# Editing an antibody Fv against a CHHC U11-48K-type domain-containing protein

The target was a CHHC U11-48K-type domain-containing protein from Spirurina, possibly a single domain of the full protein. Its site comprised strands, a connecting loop and neighboring helices, with charged and hydrophobic side chains intermixed.

Target sequence: MTEELQCLLDQYPVFEYNERQKLRCTLTGHEIPSCFDQLDHYVKTSKFLRAWKIHQIMKEYGEYFDDIGPHEFGCKITRKVIAKDPDDLLRHINGKKFKKDLEKGLFVSMTLNK

Starting Fv: VH: QVQLQESGPGLVKPSETLSLTCTVSGFSISSNAVHWVRQAPGKGLEWLGVIYGMQSTDYNTPFTSRLTISVDTSKNQFSLKLSSVTAADTAVYYCARFHKMALDHWGQGTLVTVSS VL: EIVLTQSPDFQSVTPKEKVTITCRASQSVSKYLHWYQQKPDQSPKLLIKHASTLQSGIPSRFSGSGSGTDFTLTINSLEAEDAATYYCQQTQSDPSTFGQGTKLEIK

Computed backbone of the complex, before any changes:
Amino acid sequence: MTEELQCLLDQYPVFEYNERQKLRCTLTGHEIPSCFDQLDHYVKTSKFLRAWKIHQIMKEYGEYFDDIGPHEFGCKITRKVIAKDPDDLLRHINGKKFKKDLEKGLFVSMTLNK
Amino acid sequence: QVQLQESGPGLVKPSETLSLTCTVSGFSISSNAVHWVRQAPGKGLEWLGVIYGMQSTDYNTPFTSRLTISVDTSKNQFSLKLSSVTAADTAVYYCARFHKMALDHWGQGTLVTVSS
Amino acid sequence: EIVLTQSPDFQSVTPKEKVTITCRASQSVSKYLHWYQQKPDQSPKLLIKHASTLQSGIPSRFSGSGSGTDFTLTINSLEAEDAATYYCQQTQSDPSTFGQGTKLEIK
């Protein structure tokens, strides 16, 4: 394992070694040889970057969504269905309905949780 | 185990307020919505409204002036109040958990009869 | 408001036969159409969510299909315990609405 490979693994902590010493992406299921050039190429693909962006969004906002299929989330707050796509998720999260409904929940929740 | 149980008086006089509670267990009130649905004797299901969190409510249009849904987190209870009732409000009232965009668990229901 | 119309209203069916129930929406609900079973004096029970996803614990003889406006619930090899009223529900748009129900009886 090189310092370059370990640095990239630290930057994208969504890979696991399998019994064949390959890296598996936990977001996509894709297997990659455990070398820097192959991993560096993979993390620049549109498939990985889409999955990675969704992963980052859901770390912050995931509590407000249900996973309802391979292509969709269900928003618990607005009761709307949103495609598993970074742009659609951000558009929804930055939308007036989501912000207003979330503010209503946060305001009352903060008051009761004091 | 997810459980919901409705309770309240079985008889309410016309023009008075129907008041029910739904006691829940097995899921977080803060992370799930609860819906209220009613069924008049021999009739179909009618959606009344929903609450998410403490104040995020939506009501079916005919009920917007008469219906209030609320929550008491310290008791794990949801409440329904329907004012100015008539015989048309006689029904079995259900609460149900909204999870993954469907009503996956329902209470047993409680019959409310509106009669003099 | 989205109106859901079920067909038929009532059906008397021989055991072990295939039963088909339809639900038609007045406008598209995508796949956010769910099916419930209600036996006499019981609360509704979720059978199928998102048009075709079988709920955990529901027998595999139940299946659902469709998207948009036309949906079907199918019971392959009907059993006596399947005598019940069946409802479709849409959750695509507020207010959420139910079909008028389909009552199945066993001959």
């Amino acid at each position: 394992m090189t310092e370059e490979l370990q640095c990239l693994l630290d930057q994208y902590p969504v890979f696991e070694y399998n019994e064949r010493q390959k890296l598996r992406c936990t977001l996509t299921g894709h297997e990659i040889p455990s070398c820097f050039d192959q991993l560096d190429h993979y993390v620049k693909t549109s498939k990985f970057l889409r999955a990675w962006k969704i992963h980052q969004i859901m770390k912050e906002y995931g509590e407000y969504f249900d996973d309802i299929g391979p292509h969709e989330f269900g928003c618990k707050i607005t009761r709307k269905v949103i495609a598993k796509d970074p742009d659609d998720l951000l558009r929804h999260i930055n939308g007036k309905k989501f912000k207003k409904d979330l503010e209503k929940g946060l305001f009352v929740s903060m008051t009761l949780n004091k | 185990q997810v459980q919901l149980q409705e309770s309240g008086p079985g008889l309410v006089k016309p023009s008075e307020t129907l008041s029910l509670t739904c006691t829940v267990s097995g899921f977080s009130i803060s992370s799930n919505a609860v819906h209220w649905v009613r069924q008049a004797p021999g009739k179909g299901l009618e959606w009344l409204g929903v609450i998410y969190g403490m104040q995020s409510t939506d009501y079916n249009t005919p009920f917007t002036s008469r219906l209030t849904i609320s929550v008491d987190t310290s008791k794990n209870q949801f409440s329904l109040k329907l004012s100015s009732v008539t015989a048309a409000d006689t029904a079995v009232y259900y609460c149900a958990r909204f999870h993954k965009m469907a009503l996956d668990h329902w209470g047993q229901g409680t019959l409310v009869t509106v009669s003099s | 408001e989205i109106v859901l119309t079920q067909s038929p209203d009532f059906q008397s069916v021989t055991p072990k036969e295939k039963v088909t129930i339809t639900c038609r929406a007045s406008q598209s609900v995508s796949k956010y159409l769910h099916w419930y079973q209600q036996k006499p004096d019981q609360s509704p029970k979720l059978l199928i969510k998102h048009a075709s996803t079988l709920q955990s614990g529901i027998p595999s003889r139940f299946s659902g299909s469709g998207s948009g406006t036309d949906f079907t619930l199918t019971i392959n090899s009907l059993e006596a315990e399947d005598a019940a009223t069946y409802y479709c529900q849409q959750t695509q748009s507020d207010p959420s609405t139910f079909g008028q129900g389909t009552k199945l009886e066993i001959k």

Residues are numbered sequentially along each chain, not by an antibody convention. All structures and binding outcomes here were computed, with no affinity measurements behind them.

## 1. Light-chain D94→G

Light-chain D94→G gave a predicted poorer binder than the running best, then the starting design. This CDR-L3 aspartate had formed a salt bridge with target R79, and the mutant could not be placed reliably. Glycine presumably left the arginine short of a countercharge.

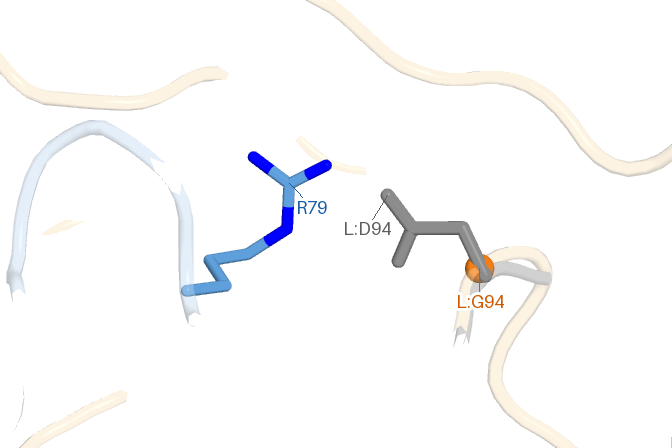
Light-chain D94→G overlaid on the earlier pose near target R79, with the old side chain gray, the new residue orange and the target blue. Only one of the repeated predictions is pictured each time, with dashes for its possible hydrogen bonds; the description keeps to bonds found in a majority of the models.

## 2. Heavy-chain M101→G

The heavy-chain M101→G mutant was predicted to lose affinity. The CDR-H3 methionine had rested against target I68, G74, R79 and V81. No dependable complex emerged with glycine, probably because it left that patch unfilled.

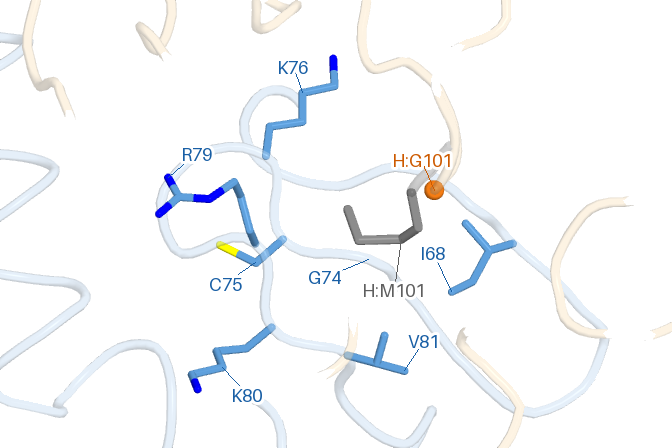
Heavy-chain M101→G overlaid on the earlier pose, among target I68, G74, R79 and V81.

## 3. Light-chain Y32→L

With light-chain Y32→L in place, modelled binding was worse than for the running best. The CDR-L1 tyrosine had touched target I68 and V81 and hydrogen-bonded to target E72. The mutant's placement was uncertain; a shorter, branched side chain may have reached this surface poorly.

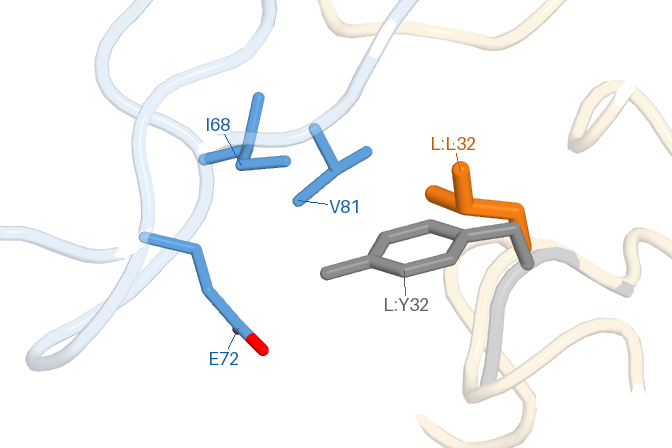
Light-chain Y32→L overlaid on the earlier pose, beside target I68, E72 and V81.

## 4. Heavy-chain K100→R

Heavy-chain K100→R was predicted to underperform the running best. The CDR-H3 lysine had lain against target D66 and I68, its backbone hydrogen-bonded to D66. Arginine kept the charge but yielded no trustworthy pose, suggesting that its broader tip fitted less well.

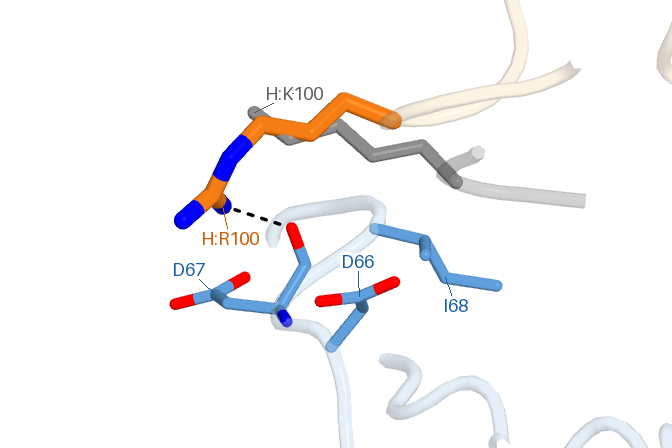
Heavy-chain K100→R beside target D66, D67 and I68.

## 5. Heavy-chain S31→K

Heavy-chain S31→K was computed to stabilize binding and was carried forward. The CDR-H1 serine had made a backbone hydrogen bond to target K76, whereas lysine only grazed that residue. These contacts did not explain the gain.

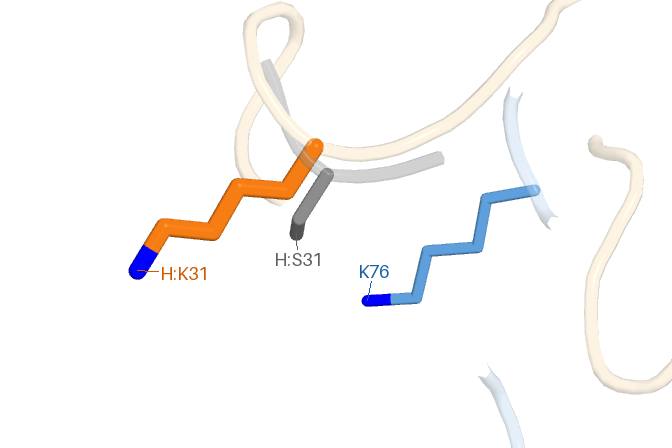
Heavy-chain S31→K near target K76.

## 6. Light-chain T91→G

Light-chain T91→G produced a predicted better binder and joined the running best. Both residues at this CDR-L3 position made only marginal contact with target R79. Glycine may have eased crowding or freed the loop, although the contacts showed no cause.

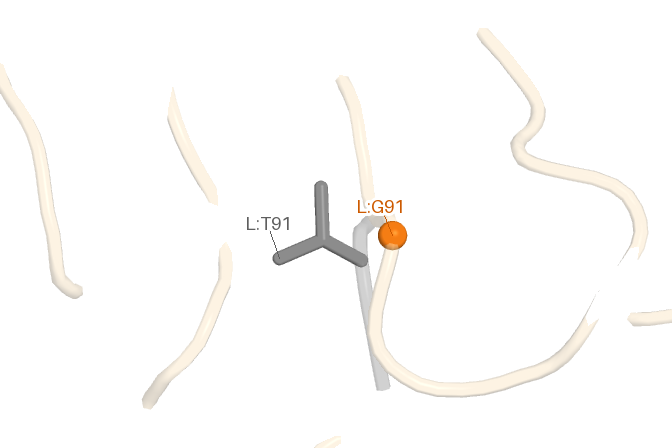
Light-chain T91→G, with no target residue close enough to draw.

## 7. Heavy-chain S56→H

The heavy-chain S56→H mutant was expected to keep about the same affinity and was not adopted. The CDR-H2 serine had hydrogen-bonded to the backbone of target D101 and touched target K104. Histidine touched both, along with target I77, and hydrogen-bonded to D101 and the I77 backbone. The added contacts brought no evident advantage.

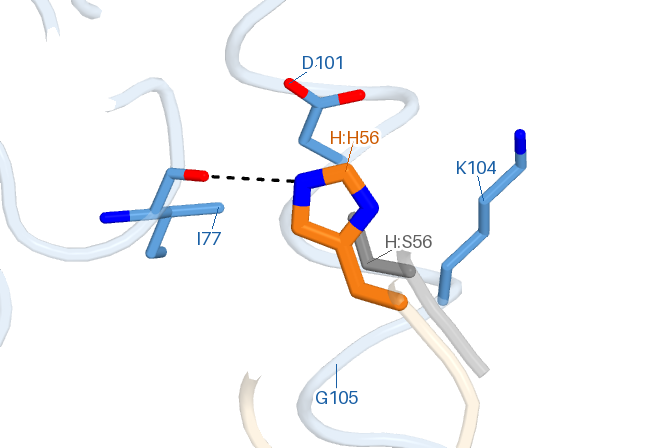
Heavy-chain S56→H among target I77, D101, K104 and G105.

## 8. Light-chain D94→W

With light-chain D94→W, predicted engagement was far worse than for the running best. The aspartate's salt bridge to target R79 was no longer possible, and no reliable pose was found. Since neither glycine nor bulky tryptophan could substitute, the negative charge probably mattered.

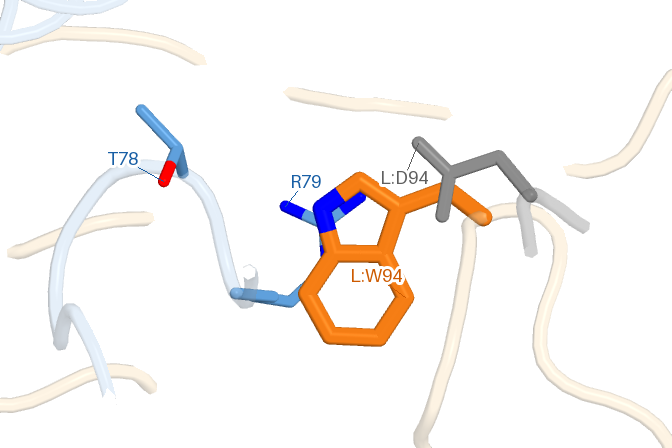
Light-chain D94→W overlaid on the earlier pose, near target T78 and R79.

## 9. Light-chain Y32→M

Light-chain Y32→M roughly matched the running best in predicted binding and was not kept. Methionine retained the contact with target V81 but lost the hydrogen bond to target E72. The salt bridge from light-chain K31 to E72 also disappeared, while heavy-chain M54 reached target V108. The E72 bonds therefore seemed dispensable here, and flexible methionine perhaps fitted where leucine, on an earlier background, had not.

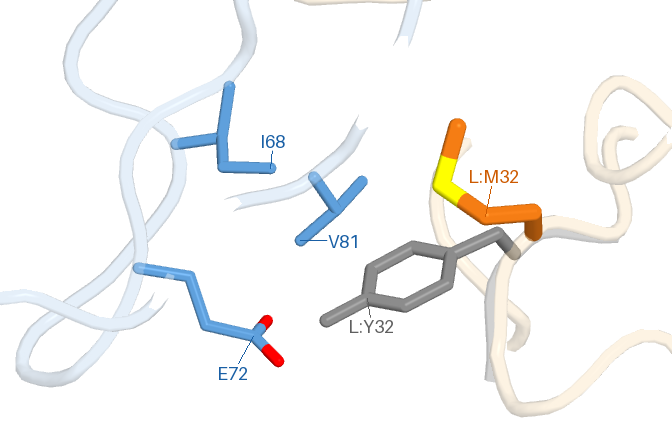
Light-chain Y32→M beside target I68, E72 and V81.

## 10. Heavy-chain F98→Y

Heavy-chain F98→Y was computed to be strongly destabilizing for binding. Either ring at this CDR-H3 position leaned on target R79, but contacts shifted elsewhere. Heavy-chain S30 and M54 left target F107, heavy-chain Q55 lost its backbone bond to target K104, and M54 and Q55 met target V108. The added hydroxyl may have been costly to accommodate within the interface.

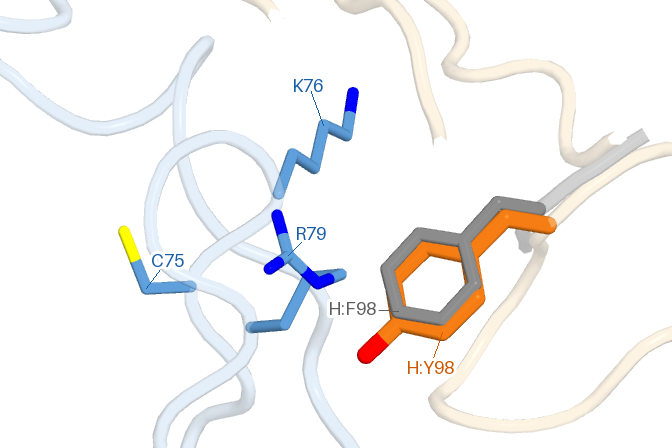
Heavy-chain F98→Y near target C75, K76 and R79.

## 11. Heavy-chain M101→L

Heavy-chain M101→L was predicted to give a far poorer binder than the running best. Leucine kept methionine's contacts with target I68, G74 and R79, but not K80. Farther away, heavy-chain S30 and T73 left target F107, and heavy-chain S56 lost its bond to the target D101 backbone. The penalty may have reflected these distant losses more than local fit.

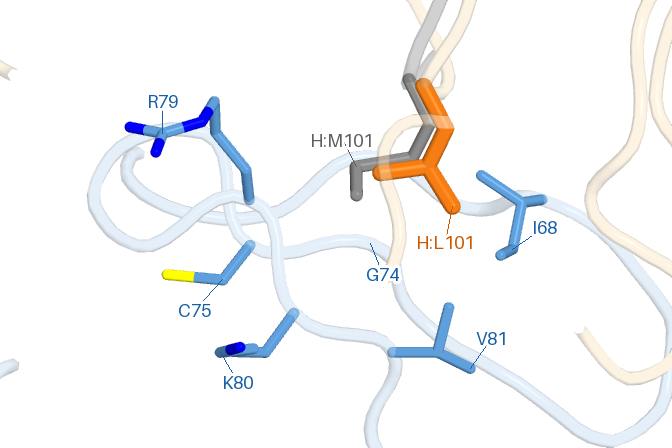
Heavy-chain M101→L among target I68, G74, R79 and K80.

## 12. Heavy-chain G53→K

The heavy-chain G53→K mutant lost much of its predicted affinity. The CDR-H2 glycine had just brushed target G105 and F107, and the mutant could not be positioned with confidence. There was plausibly too little room for a long, charged side chain.

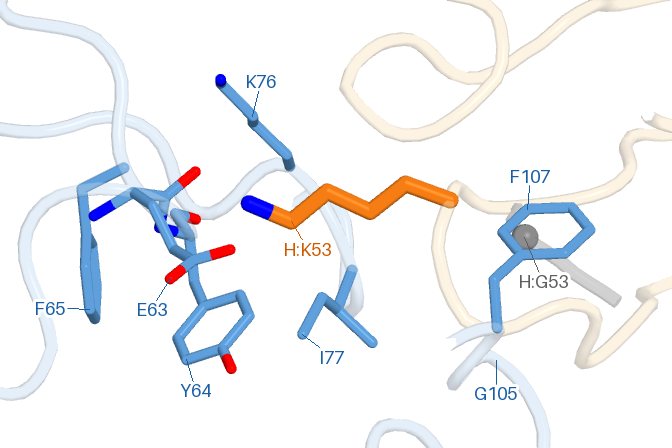
Heavy-chain G53→K overlaid on the earlier pose, near target Y64, K76, I77, G105 and F107.

## 13. Heavy-chain M54→G

With heavy-chain M54→G in place, modelled binding was far worse than for the running best. The CDR-H2 methionine had contacted target F107 and M110 and shared a backbone hydrogen bond with target G105. Glycine merely skimmed target V108, and heavy-chain Q55 lost its backbone bond to target K104. The hydrophobic side chain had probably anchored the loop.

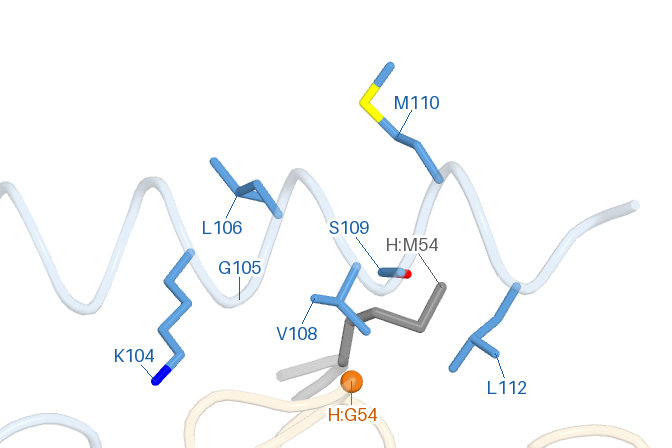
Heavy-chain M54→G near target K104, G105, V108 and M110.

## 14. Heavy-chain S56→F

Heavy-chain S56→F was predicted to fall far below the running best. Phenylalanine pressed against target I77, D101, L102 and G105 but forfeited serine's hydrogen bond to D101. Heavy-chain M54 also lost its hold on target G105 and F107. Because histidine had been tolerated, lost polarity seemed a likelier cause than size alone.

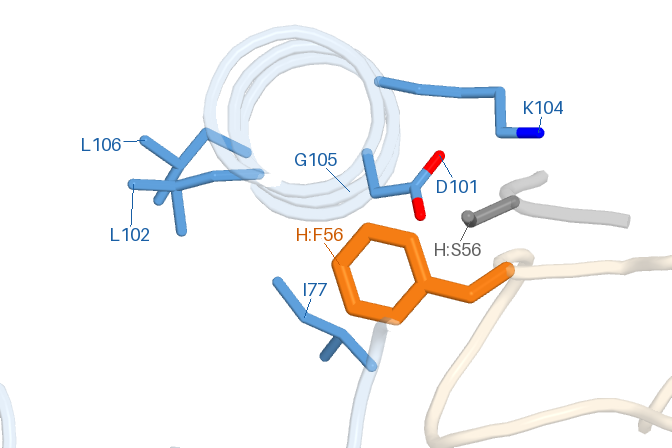
Heavy-chain S56→F among target I77, D101, L102 and G105.

## 15. Heavy-chain Y52→N

Heavy-chain Y52→N was computed to stabilize binding and was carried forward. The CDR-H2 tyrosine had rested on target K76, I77 and G105; asparagine instead hydrogen-bonded to target D101 and the I77 backbone. Heavy-chain M54 gave up target F107 and its backbone bond to G105, settling against target I77, D101 and L102. The smaller amide apparently satisfied polar groups while making room for the methionine.

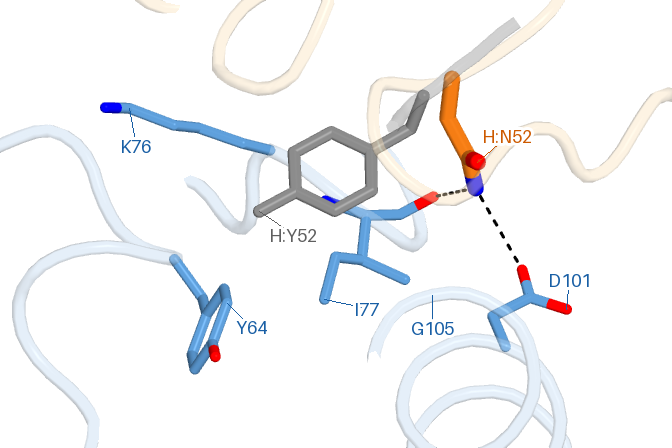
Heavy-chain Y52→N among target K76, I77, D101 and G105.

## 16. Heavy-chain D58→K

Heavy-chain D58→K was expected to make a far poorer binder than the running best. The CDR-H2 aspartate had formed salt bridges with target R79 and K97. Lysine gave no credible pose, probably because it repelled both former partners.

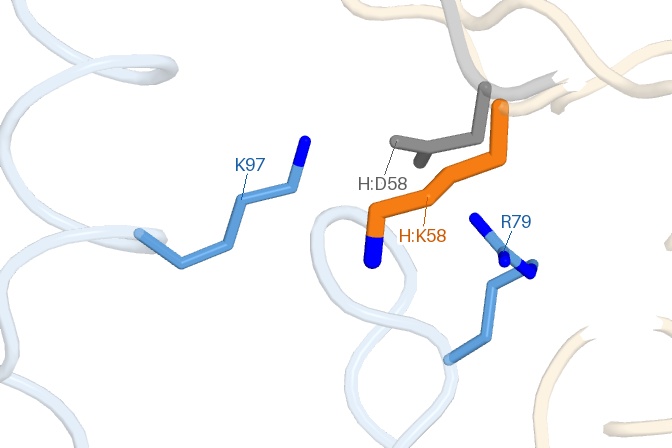
Heavy-chain D58→K overlaid on the earlier pose, beside target R79 and K97.

## 17. Heavy-chain M101→L

On the background containing heavy-chain N52, the heavy-chain M101→L mutant roughly kept its predicted affinity and was not adopted. Leucine again touched target I68, G74 and R79 but not K80. This time no contacts were lost elsewhere, and light-chain Y32 gained one with target I68. The rearranged CDR-H2 contacts may have made the interface more tolerant than in mutant 11.

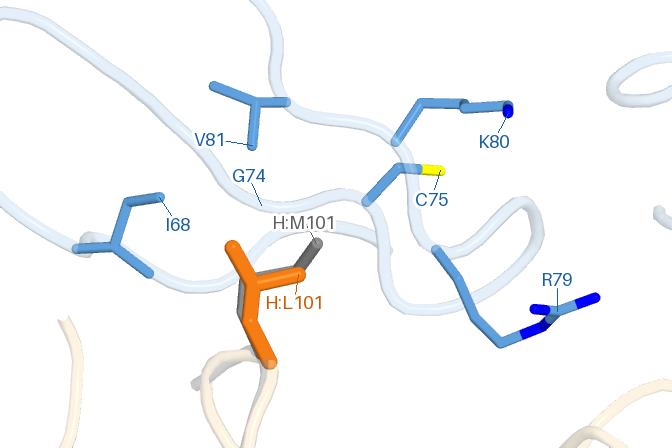
Heavy-chain M101→L beside target I68, G74, R79 and K80.

## The overall best design

Mutant 15 was the overall best, combining heavy-chain S31→K and Y52→N with light-chain T91→G. Its predicted binding was far better than that of the start, and its interface was modelled confidently.

Final Fv: VH: QVQLQESGPGLVKPSETLSLTCTVSGFSISKNAVHWVRQAPGKGLEWLGVINGMQSTDYNTPFTSRLTISVDTSKNQFSLKLSSVTAADTAVYYCARFHKMALDHWGQGTLVTVSS VL: EIVLTQSPDFQSVTPKEKVTITCRASQSVSKYLHWYQQKPDQSPKLLIKHASTLQSGIPSRFSGSGSGTDFTLTINSLEAEDAATYYCQQGQSDPSTFGQGTKLEIK

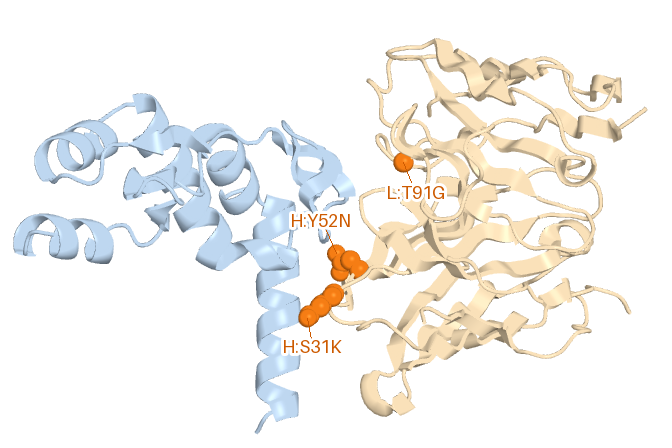
The final complex, with the target pale blue, the binder pale orange and side chains differing from the start as orange spheres.

## What this target wants from a binder

The predictions favored surrounding target R79 with acids at heavy-chain 58 and light-chain 94 and with nonpolar heavy-chain V50, F98 and M101. Methionine was the dependable choice at heavy-chain 101, since leucine's tolerance depended on background. Near target I68 and V81, they favored lysine at heavy-chain 100 and tyrosine or methionine at light-chain 32.

Around target I77 and D101, the preferred heavy-chain arrangement was asparagine at 52, glycine at 53, hydrophobic methionine at 54 and a hydrogen-bonding residue at 56. Heavy-chain K31 and light-chain G91 were also favored, for reasons the contacts left unclear.

The predictions argued against removing or reversing the acids facing target R79, trimming either interface methionine to glycine, or placing leucine at light-chain 32. In the heavy chain, they also disfavored lysine at 53, phenylalanine at 56, and even the conservative edits F98→Y and K100→R.